The target is a bacterial toxin of the RelE/StbE family, the toxin half of a type II toxin-antitoxin pair, which acts by cutting messenger RNA. The chain modelled may be only one domain of the protein.

Target sequence: MERYSLEFTKSVRKDLKKIGKRDASRILKAIDRLEANPCPASCKKLTDRELYRIRVGNYRVVYEIFDRRLVIMIVKVGDRRDVYR

The binder is a nanobody of 125 residues, numbered here straight along its chain.

Starting binder sequence: QVQLVESGGGVVQTGDSLMLSCTVSGHTSGIKTMGWFRQTPRKQREFVAAITLIIDSTIYGNSVKGRFTVSRDNAKNMVYLRMNSLKPEDTAVYFCAVSTLNIMDDPSEETFNYWGQGTQVTVSS

This is the structural model for those sequences.
Amino acid sequence: MERYSLEFTKSVRKDLKKIGKRDASRILKAIDRLEANPCPASCKKLTDRELYRIRVGNYRVVYEIFDRRLVIMIVKVGDRRDVYR
Amino acid sequence: QVQLVESGGGVVQTGDSLMLSCTVSGHTSGIKTMGWFRQTPRKQREFVAAITLIIDSTIYGNSVKGRFTVSRDNAKNMVYLRMNSLKPEDTAVYFCAVSTLNIMDDPSEETFNYWGQGTQVTVSS
Repeated sequence: MERYSLEFTKSVRKDLKKIGKRDASRILKAIDRLEANPCPASCKKLTDRELYRIRVGNYRVVYEIFDRRLVIMIVKVGDRRDVYR
Repeated sequence: QVQLVESGGGVVQTGDSLMLSCTVSGHTSGIKTMGWFRQTPRKQREFVAAITLIIDSTIYGNSVKGRFTVSRDNAKNMVYLRMNSLKPEDTAVYFCAVSTLNIMDDPSEETFNYWGQGTQVTVSS
């Protein structure tokens, strides 16, 4: 039973298109699982607001949780060296 | 709660092209992948093609790669299957299907949540 809906920023859509198909598949599978479990064991809350991060191989997915709206906004996806901007 | 209606099936000759359409309506906000399966005589349902809505990534069954193209129209909630170079072996009932998951590899019948009624495609010699 899914409780959250997913939303993606325009920049994340563009970035996902540039990532190779195998990695994009792994990333999207991990993102799909957030709908049922917004903070899986691997998630980490980032300290400056309601932002969270999960790891998918060398990639990081940064998202914001809006509990009252039941929305997860995917705000950044990228290589671990590039995602924290 | 989600309705799928296929159209475009029919009888064609070997080598012809045909385009199938599927209109997806109802509660569509959770749909992430749209695609096509087919059921041939004496065989179980076979994956044909699918496209993800987030990035338009496509995947094709081995028997149709290079001949079939899946595409979609965002504004109309439609998915299409353009079939070129048709062979008698392509004769089947073609089903439109959609999933609440982003499917970019290893598609299976059980990962698709909603199904159309099917449209017959018959390819004669």

The site lies mostly on target helices, with Leu6 and Phe8 contributed by strands. Leu6, Phe8, Leu16, Ala24 and Leu28 are nonpolar. Around them sit the basic residues Arg13, Lys17, Lys21 and Arg22, the acids Asp32 and Glu35, and the small polar Ser25. Structures and binding outcomes alike were computed, and nothing here should be taken as a laboratory result.

In the starting model, all three binder loops took part. Lys32 in CDR1 paired with the target's acids, CDR2 lay along Phe8, Arg13, Leu16 and Lys17, and CDR3 covered the stretch from Lys21 to Asp32. This design was the first lead.

## Candidate 1: positions 54 and 104

The changes were isoleucine 54 to tyrosine and methionine 104 to glutamine. In the lead, the binder's Ile54 (CDR2) packed against target Phe8, Arg13 and Leu28 and made a backbone hydrogen bond to Arg13. Met104 (CDR3) lay against Lys21, Ala24 and Ser25.

There was reason to expect this pair of changes to make binding much weaker, so the current lead stayed. The model could not place the binder dependably, so no new contacts can be read. Both changes brought polar groups to nonpolar positions, a plausible cause, but the two effects cannot be separated.

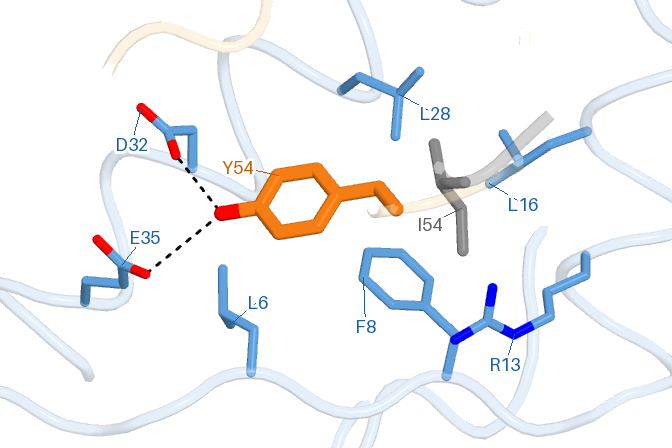
Binder isoleucine 54 to tyrosine, with the old side chain in gray, the new one in orange, and target residues including Phe8, Arg13 and Leu28 in blue. Each close-up shows one of several predicted models, with close polar atoms joined by dashes; the discussion ignores those that don't recur across predictions.

## Candidate 2: positions 55 and 106

Here isoleucine 55 became valine and aspartate 106 became asparagine. Ile55 (CDR2) packed on target Leu16 and Lys17, while Asp106 (CDR3) had no lasting contact with the target.

Against the target, this variant was predicted to perform on par with the lead, which was kept. Val55 held the same two neighbors, and Asn106 still touched nothing steadily; Met104 lost its packing on Lys21. Valine is only slightly smaller than isoleucine and just as nonpolar, which probably explains the small effect.

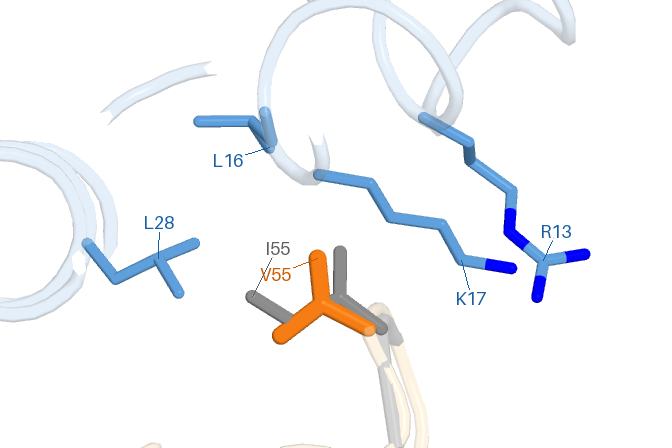
Binder isoleucine 55 to valine, near target Leu16 and Lys17.

## Candidate 3: position 32

A single change, lysine 32 to isoleucine, was made in CDR1. The lysine formed salt bridges with target Asp32 and Glu35.

With isoleucine there, the predicted hold of the binder on the target loosened severely, and the current lead stood. No trustworthy placement came out of the model. Isoleucine can neither pair with the two acids nor offer them any polar group, which is the likely difficulty.

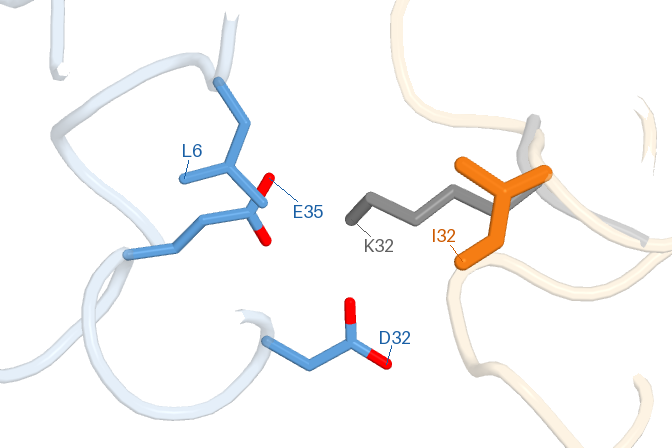
Binder lysine 32 to isoleucine, laid onto the earlier design's pose, near target Asp32 and Glu35.

## Candidate 4: position 54

Isoleucine 54 was changed to proline, with nothing else altered. The isoleucine was still packing on target Phe8, Arg13 and Leu28, with its backbone bonded to Arg13.

The binder bearing this proline was predicted to stick to the target far worse than the lead, so it was not carried forward. Its position on the target was too uncertain to describe. Proline is rigid and restricts the backbone, which may have disturbed the loop.

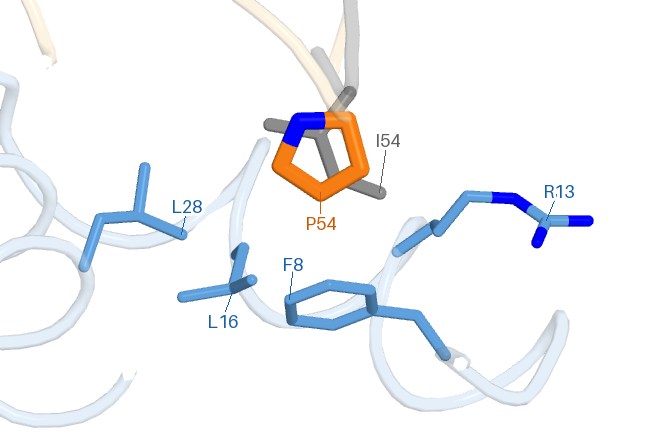
Binder isoleucine 54 to proline, near target Phe8, Arg13 and Leu28.

## Candidate 5: position 102

Asparagine 102 to alanine was the only change. In CDR3, Asn102 packed on target Leu28 and Asp32, and bonded to Asp32 through both its backbone and its side chain.

There was reason to expect much weaker binding from this change, and the lead was retained. The modelled complex was not reliable enough to show what Ala102 touched. Alanine is small and has no polar side-chain group, so it probably could replace neither the packing nor the side-chain hydrogen bond.

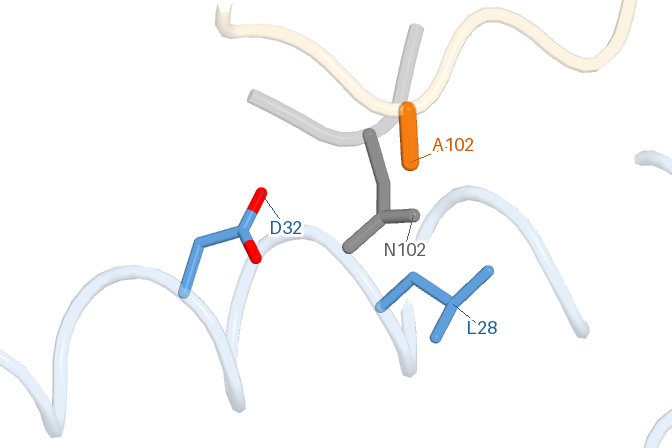
Binder asparagine 102 to alanine, near target Leu28 and Asp32.

## Candidate 6: positions 32 and 109

Two changes were made: lysine 32 to glutamine, and glutamate 109 to aspartate. Lys32 held its salt bridges to target Asp32 and Glu35; Glu109 (CDR3) had no steady contact.

Against the target, this variant was predicted to perform better than the lead, and both changes were carried forward. The binder shifted in the model. The Gln32 side chain bonded to the backbone of Leu6 and packed on Phe8, Ile54 gained Leu16, and Ile55 gained Ala24 and Leu28. Backbone bonds from Ile54 to Arg13 and from Thr58 to Lys21 were lost, as was Ile55's packing on Lys17. Glutamine is neutral but still polar, which may be why it found a new partner here. Asp109 made no steady contact, though its share in the result remains unknown.

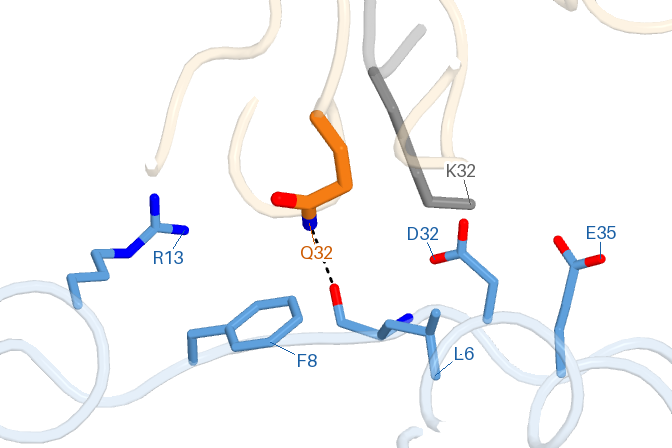
Binder lysine 32 to glutamine, near target Leu6, Phe8, Asp32 and Glu35.

## Candidate 7: position 102

Asparagine 102 was changed to phenylalanine, alone. The asparagine still packed on target Leu28 and Asp32 and bonded to Asp32 through backbone and side chain.

With phenylalanine, the predicted hold on the target loosened greatly, leaving the lead as it was. Phe102 kept the packing and the backbone bond, and added Phe8. Ile54 also gained Leu28, but Gln32 lost both its bond to the Leu6 backbone and its packing on Phe8, and Ile55 lost Ala24. The large ring may have crowded Gln32 away from Phe8.

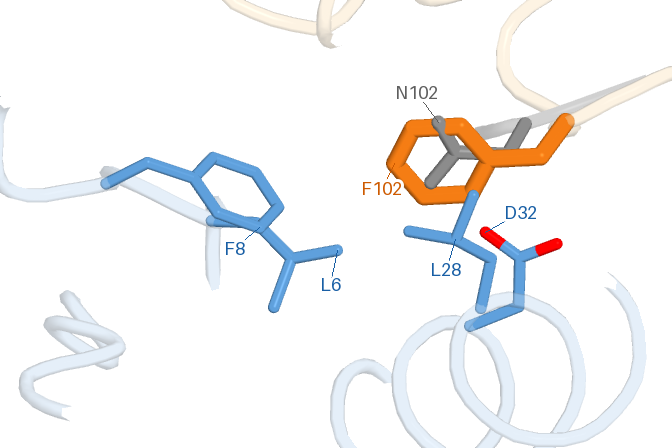
Binder asparagine 102 to phenylalanine, near target Phe8, Leu28 and Asp32.

## Candidate 8: positions 32, 54, 57 and 100

Four changes came together: glutamine 32 to phenylalanine, isoleucine 54 to leucine, serine 57 to glutamate, and threonine 100 to histidine. Gln32 contacted Leu6 and Phe8 of the target; Ile54 packed on Phe8, Arg13 and Leu16. Ser57 only grazed Lys21, and Thr100 had slight contact with Leu6 and Glu35.

The binder bearing all four was predicted to stick to the target worse than the lead, which was kept. Phe32 packed on Leu6 and Phe8, Leu54 kept Phe8 and regained a backbone bond to Arg13, and Glu57 formed a salt bridge with Lys21. His100 stayed marginal, and Leu101 lost Glu35. These mostly favorable contacts do not explain the decline.

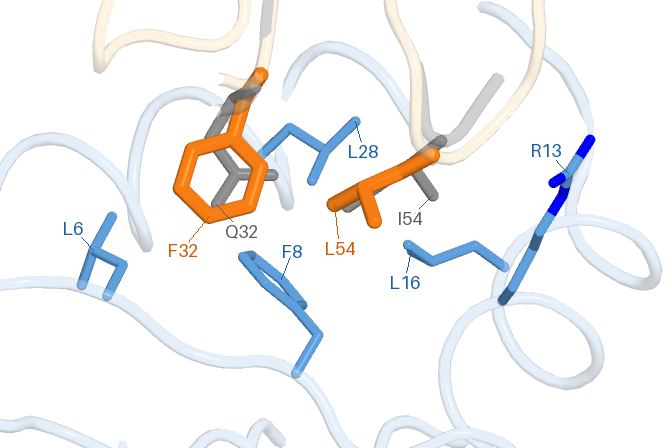
Binder glutamine 32 to phenylalanine and isoleucine 54 to leucine, near target Leu6, Phe8 and Arg13.

## Candidate 9: position 56

Aspartate 56 in CDR2 was changed to tryptophan. The aspartate had only a faint contact with target Lys21.

There was reason to expect this change to make binding much weaker, so the lead did not move. The model settled on no dependable arrangement. Tryptophan is far larger than aspartate and lacks its charge; poor fit beside the target is a likely cause.

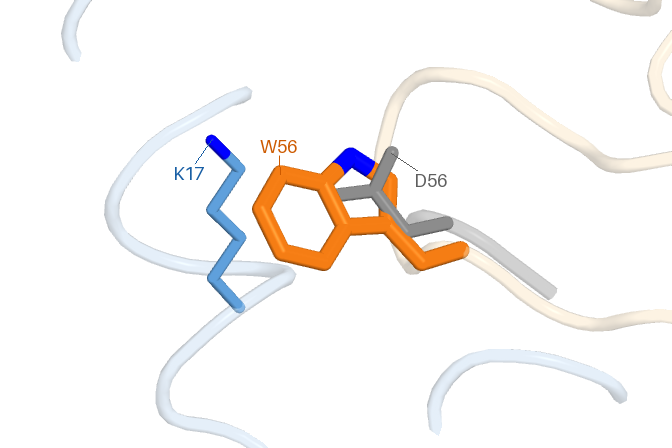
Binder aspartate 56 to tryptophan, near target Lys17.

## Candidate 10: positions 104 and 105

Methionine 104 became lysine and aspartate 105 became glutamate. Met104 now packed on target Ser25, Leu28 and Lys29, while Asp105 formed a salt bridge with Lys29.

Against the target, the pair was predicted to perform far worse than the lead, and neither change was kept. The new contacts could not be assigned with confidence. Lysine 104 would have put a positive charge near Lys29, a probable source of repulsion, though the glutamate's part cannot be excluded.

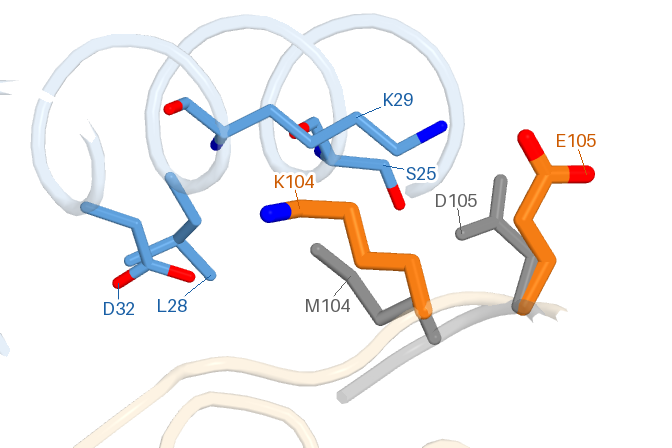
Binder methionine 104 to lysine and aspartate 105 to glutamate, laid onto the earlier design's pose, near target Ser25, Leu28 and Lys29.

## Candidate 11: positions 55, 56, 100 and 101

The changes were isoleucine 55 to proline, aspartate 56 to glutamate, threonine 100 to isoleucine, and leucine 101 to valine. Ile55 packed on target Leu16, Ala24 and Leu28, and Leu101 on Asp32 and Glu35. Asp56 and Thr100 made only slight contacts.

With this set, the predicted hold on the target loosened severely, and the current lead remained. No firm placement emerged. Rigid proline in CDR2 is one plausible cause, but four simultaneous changes leave the question open.

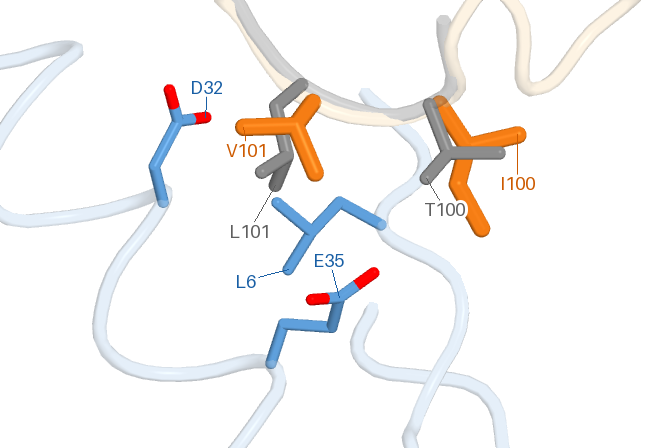
Binder threonine 100 to isoleucine and leucine 101 to valine, laid onto the earlier design's pose, near target Leu6, Asp32 and Glu35.

## Candidate 12: positions 32, 54, 101 and 105

Glutamine 32 became arginine, isoleucine 54 glutamate, leucine 101 isoleucine, and aspartate 105 valine. The old residues contacted, in turn, Leu6 and Phe8; Phe8, Arg13 and Leu16; Asp32 and Glu35; and Lys29, all on the target.

The binder bearing these changes was predicted to stick far worse than the lead, so none was adopted. The model left the new contacts unresolved. Glutamate 54 would have set a charge against nonpolar Phe8 and Leu16, a likely penalty, though not one isolated here.

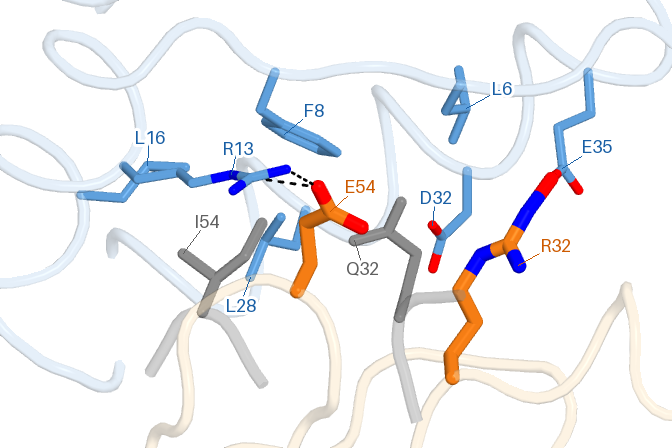
Binder glutamine 32 to arginine and isoleucine 54 to glutamate, near target Leu6, Phe8, Arg13 and Leu16.

## Candidate 13: position 52

Threonine 52 was changed to valine. This CDR2 residue had no steady contact with the target.

There was reason to expect this change to make binding stronger, and valine 52 joined the lead. It still made no steady contact itself. Elsewhere, Leu53 and Ile54 gained backbone bonds to Arg13, and Ile54 gained packing on Leu28, while Ile55 lost Ala24 and Leu101 lost Glu35. The effect appears to be indirect, and the contacts do not show how it arose.

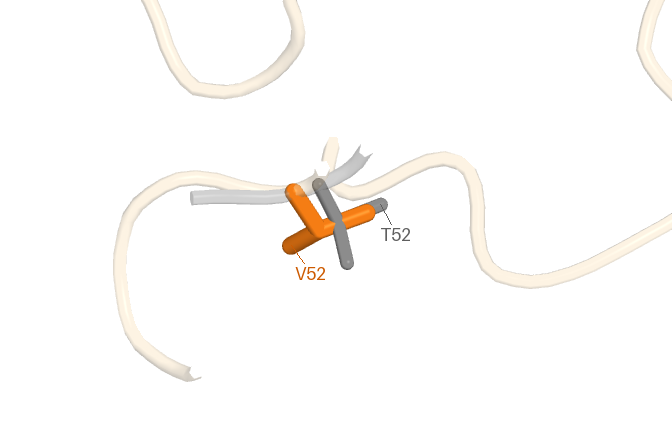
Binder threonine 52 to valine, with no target residue close enough to be drawn.

## Candidate 14: positions 32, 54, 102 and 105

Four changes were combined: glutamine 32 to lysine, isoleucine 54 to leucine, asparagine 102 to phenylalanine, and aspartate 105 to leucine. Gln32 bonded to the backbone of target Leu6. Ile54 packed on Phe8, Arg13, Leu16 and Leu28, with a backbone bond to Arg13. Asn102 held Leu28 and Asp32, and Asp105 paired with Lys29.

Against the target, this variant was predicted to perform better than the lead, and all four changes were carried forward. Lys32 restored the salt bridges to Asp32 and Glu35, Leu54 kept Phe8 and Arg13, Phe102 packed on Phe8, Leu28 and Asp32, and Leu105 packed on Lys21 and Ser25. Thr58 regained its backbone bond to Lys21, and Met104 gained Ala24. Losses included Asp56's salt bridge with Arg13 and Ile55's packing on Leu16. Lysine may suit Phe102 better than glutamine did, since it pairs with the acids rather than relying on Leu6, but no single change can be credited.

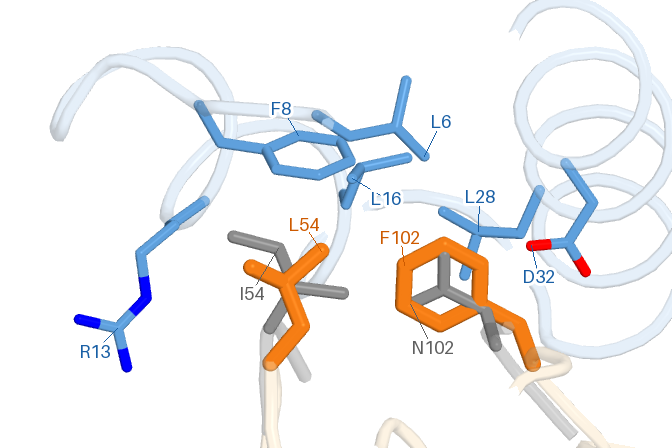
Binder isoleucine 54 to leucine and asparagine 102 to phenylalanine, near target Phe8, Arg13, Leu28 and Asp32.

## Candidate 15: positions 55, 59, 100 and 101

The changes were isoleucine 55 to glutamine, isoleucine 59 to leucine, threonine 100 to lysine, and leucine 101 to phenylalanine. Ile55 packed on target Lys17 and Leu101 on Asp32; Ile59 and Thr100 had slight contacts with Lys21 and Asp32.

With these changes, the predicted hold on the target loosened, and the lead was unchanged. Every replacement kept its predecessor's listed neighbors, so the contacts do not account for the loss.

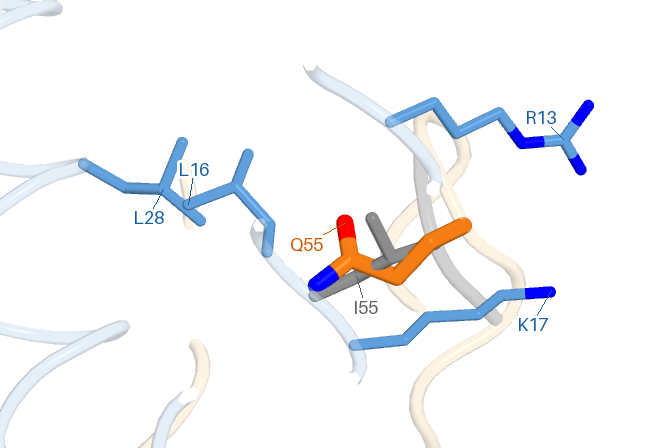
Binder isoleucine 55 to glutamine, near target Leu16 and Lys17.

## Candidate 16: positions 58, 100, 104 and 105

Threonine 58 became proline, threonine 100 arginine, methionine 104 glutamate, and leucine 105 glutamate. Thr58 bonded to target Lys21 through its backbone, Thr100 barely met Asp32, Met104 packed on Ala24, Ser25 and Leu28, and Leu105 on Lys21 and Ser25.

The binder bearing this set was predicted to stick far worse than the lead, and it was set aside. Pro58 kept the backbone bond, and Arg100 stayed marginal. Glu104 gained a salt bridge with Lys29 but lost its former packing, and Glu105 had no steady contact. The lost nonpolar packing probably outweighed the new charge pair.

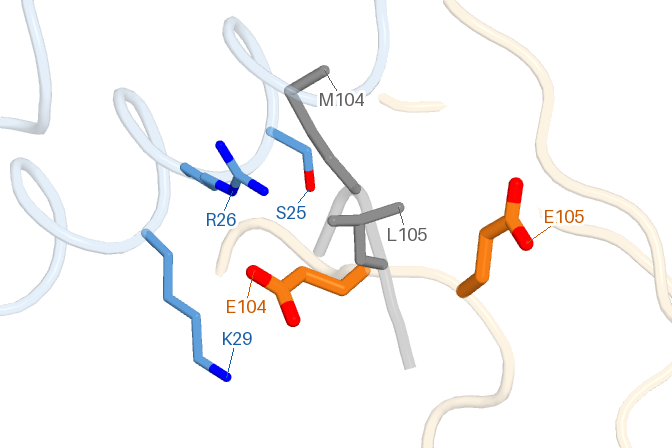
Binder methionine 104 to glutamate and leucine 105 to glutamate, with the old binder laid onto the new pose, near target Ser25 and Lys29.

## The final lead and what the site wants

The best design was Candidate 14, predicted to bind far better than the starting design. It differed from the start by valine 52, leucine 54, phenylalanine 102, leucine 105 and aspartate 109; lysine 32 was back to its original identity.

Final binder sequence: QVQLVESGGGVVQTGDSLMLSCTVSGHTSGIKTMGWFRQTPRKQREFVAAIVLLIDSTIYGNSVKGRFTVSRDNAKNMVYLRMNSLKPEDTAVYFCAVSTLFIMLDPSDETFNYWGQGTQVTVSS

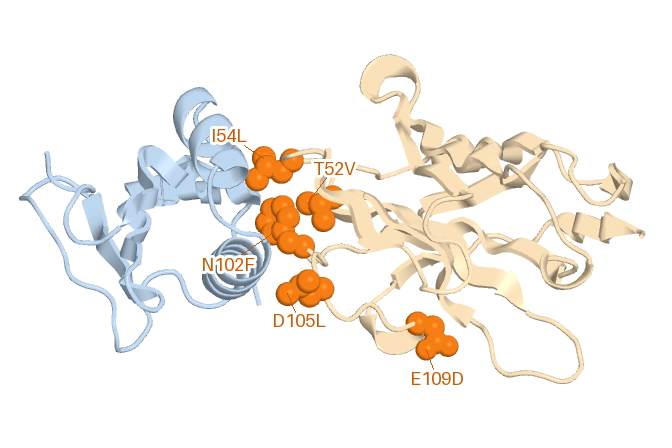
The whole final complex, with the target in pale blue, the binder in pale orange, and side chains that differ from the start as orange spheres.

The predictions favored a nonpolar center with a charged edge. Position 54 called for a medium-sized aliphatic side chain against Phe8 and Arg13: isoleucine and leucine both served in leads, while proline alone was strongly disfavored. Position 104 was best left as methionine, since glutamine, lysine and glutamate each appeared only in much weaker combinations. At 105, leucine packed well in the final lead and aspartate had served earlier, but glutamate appeared only in sets that failed badly.

At the acidic edge, position 32 needed a polar group. Lysine paired with Asp32 and Glu35, glutamine was workable in another pose, and isoleucine was strongly disfavored. Position 102 depended on its surroundings: phenylalanine was poor beside glutamine 32 but part of the best design beside lysine 32, and alanine was poor when tested alone.

Around this core, isoleucine 55 tolerated valine, threonine 58 supplied a backbone bond to Lys21, and leucine 101 packed on Asp32. The predictions advised against tryptophan at 56. Valine 52 helped without touching the target, a reminder that residues behind an interface can matter too.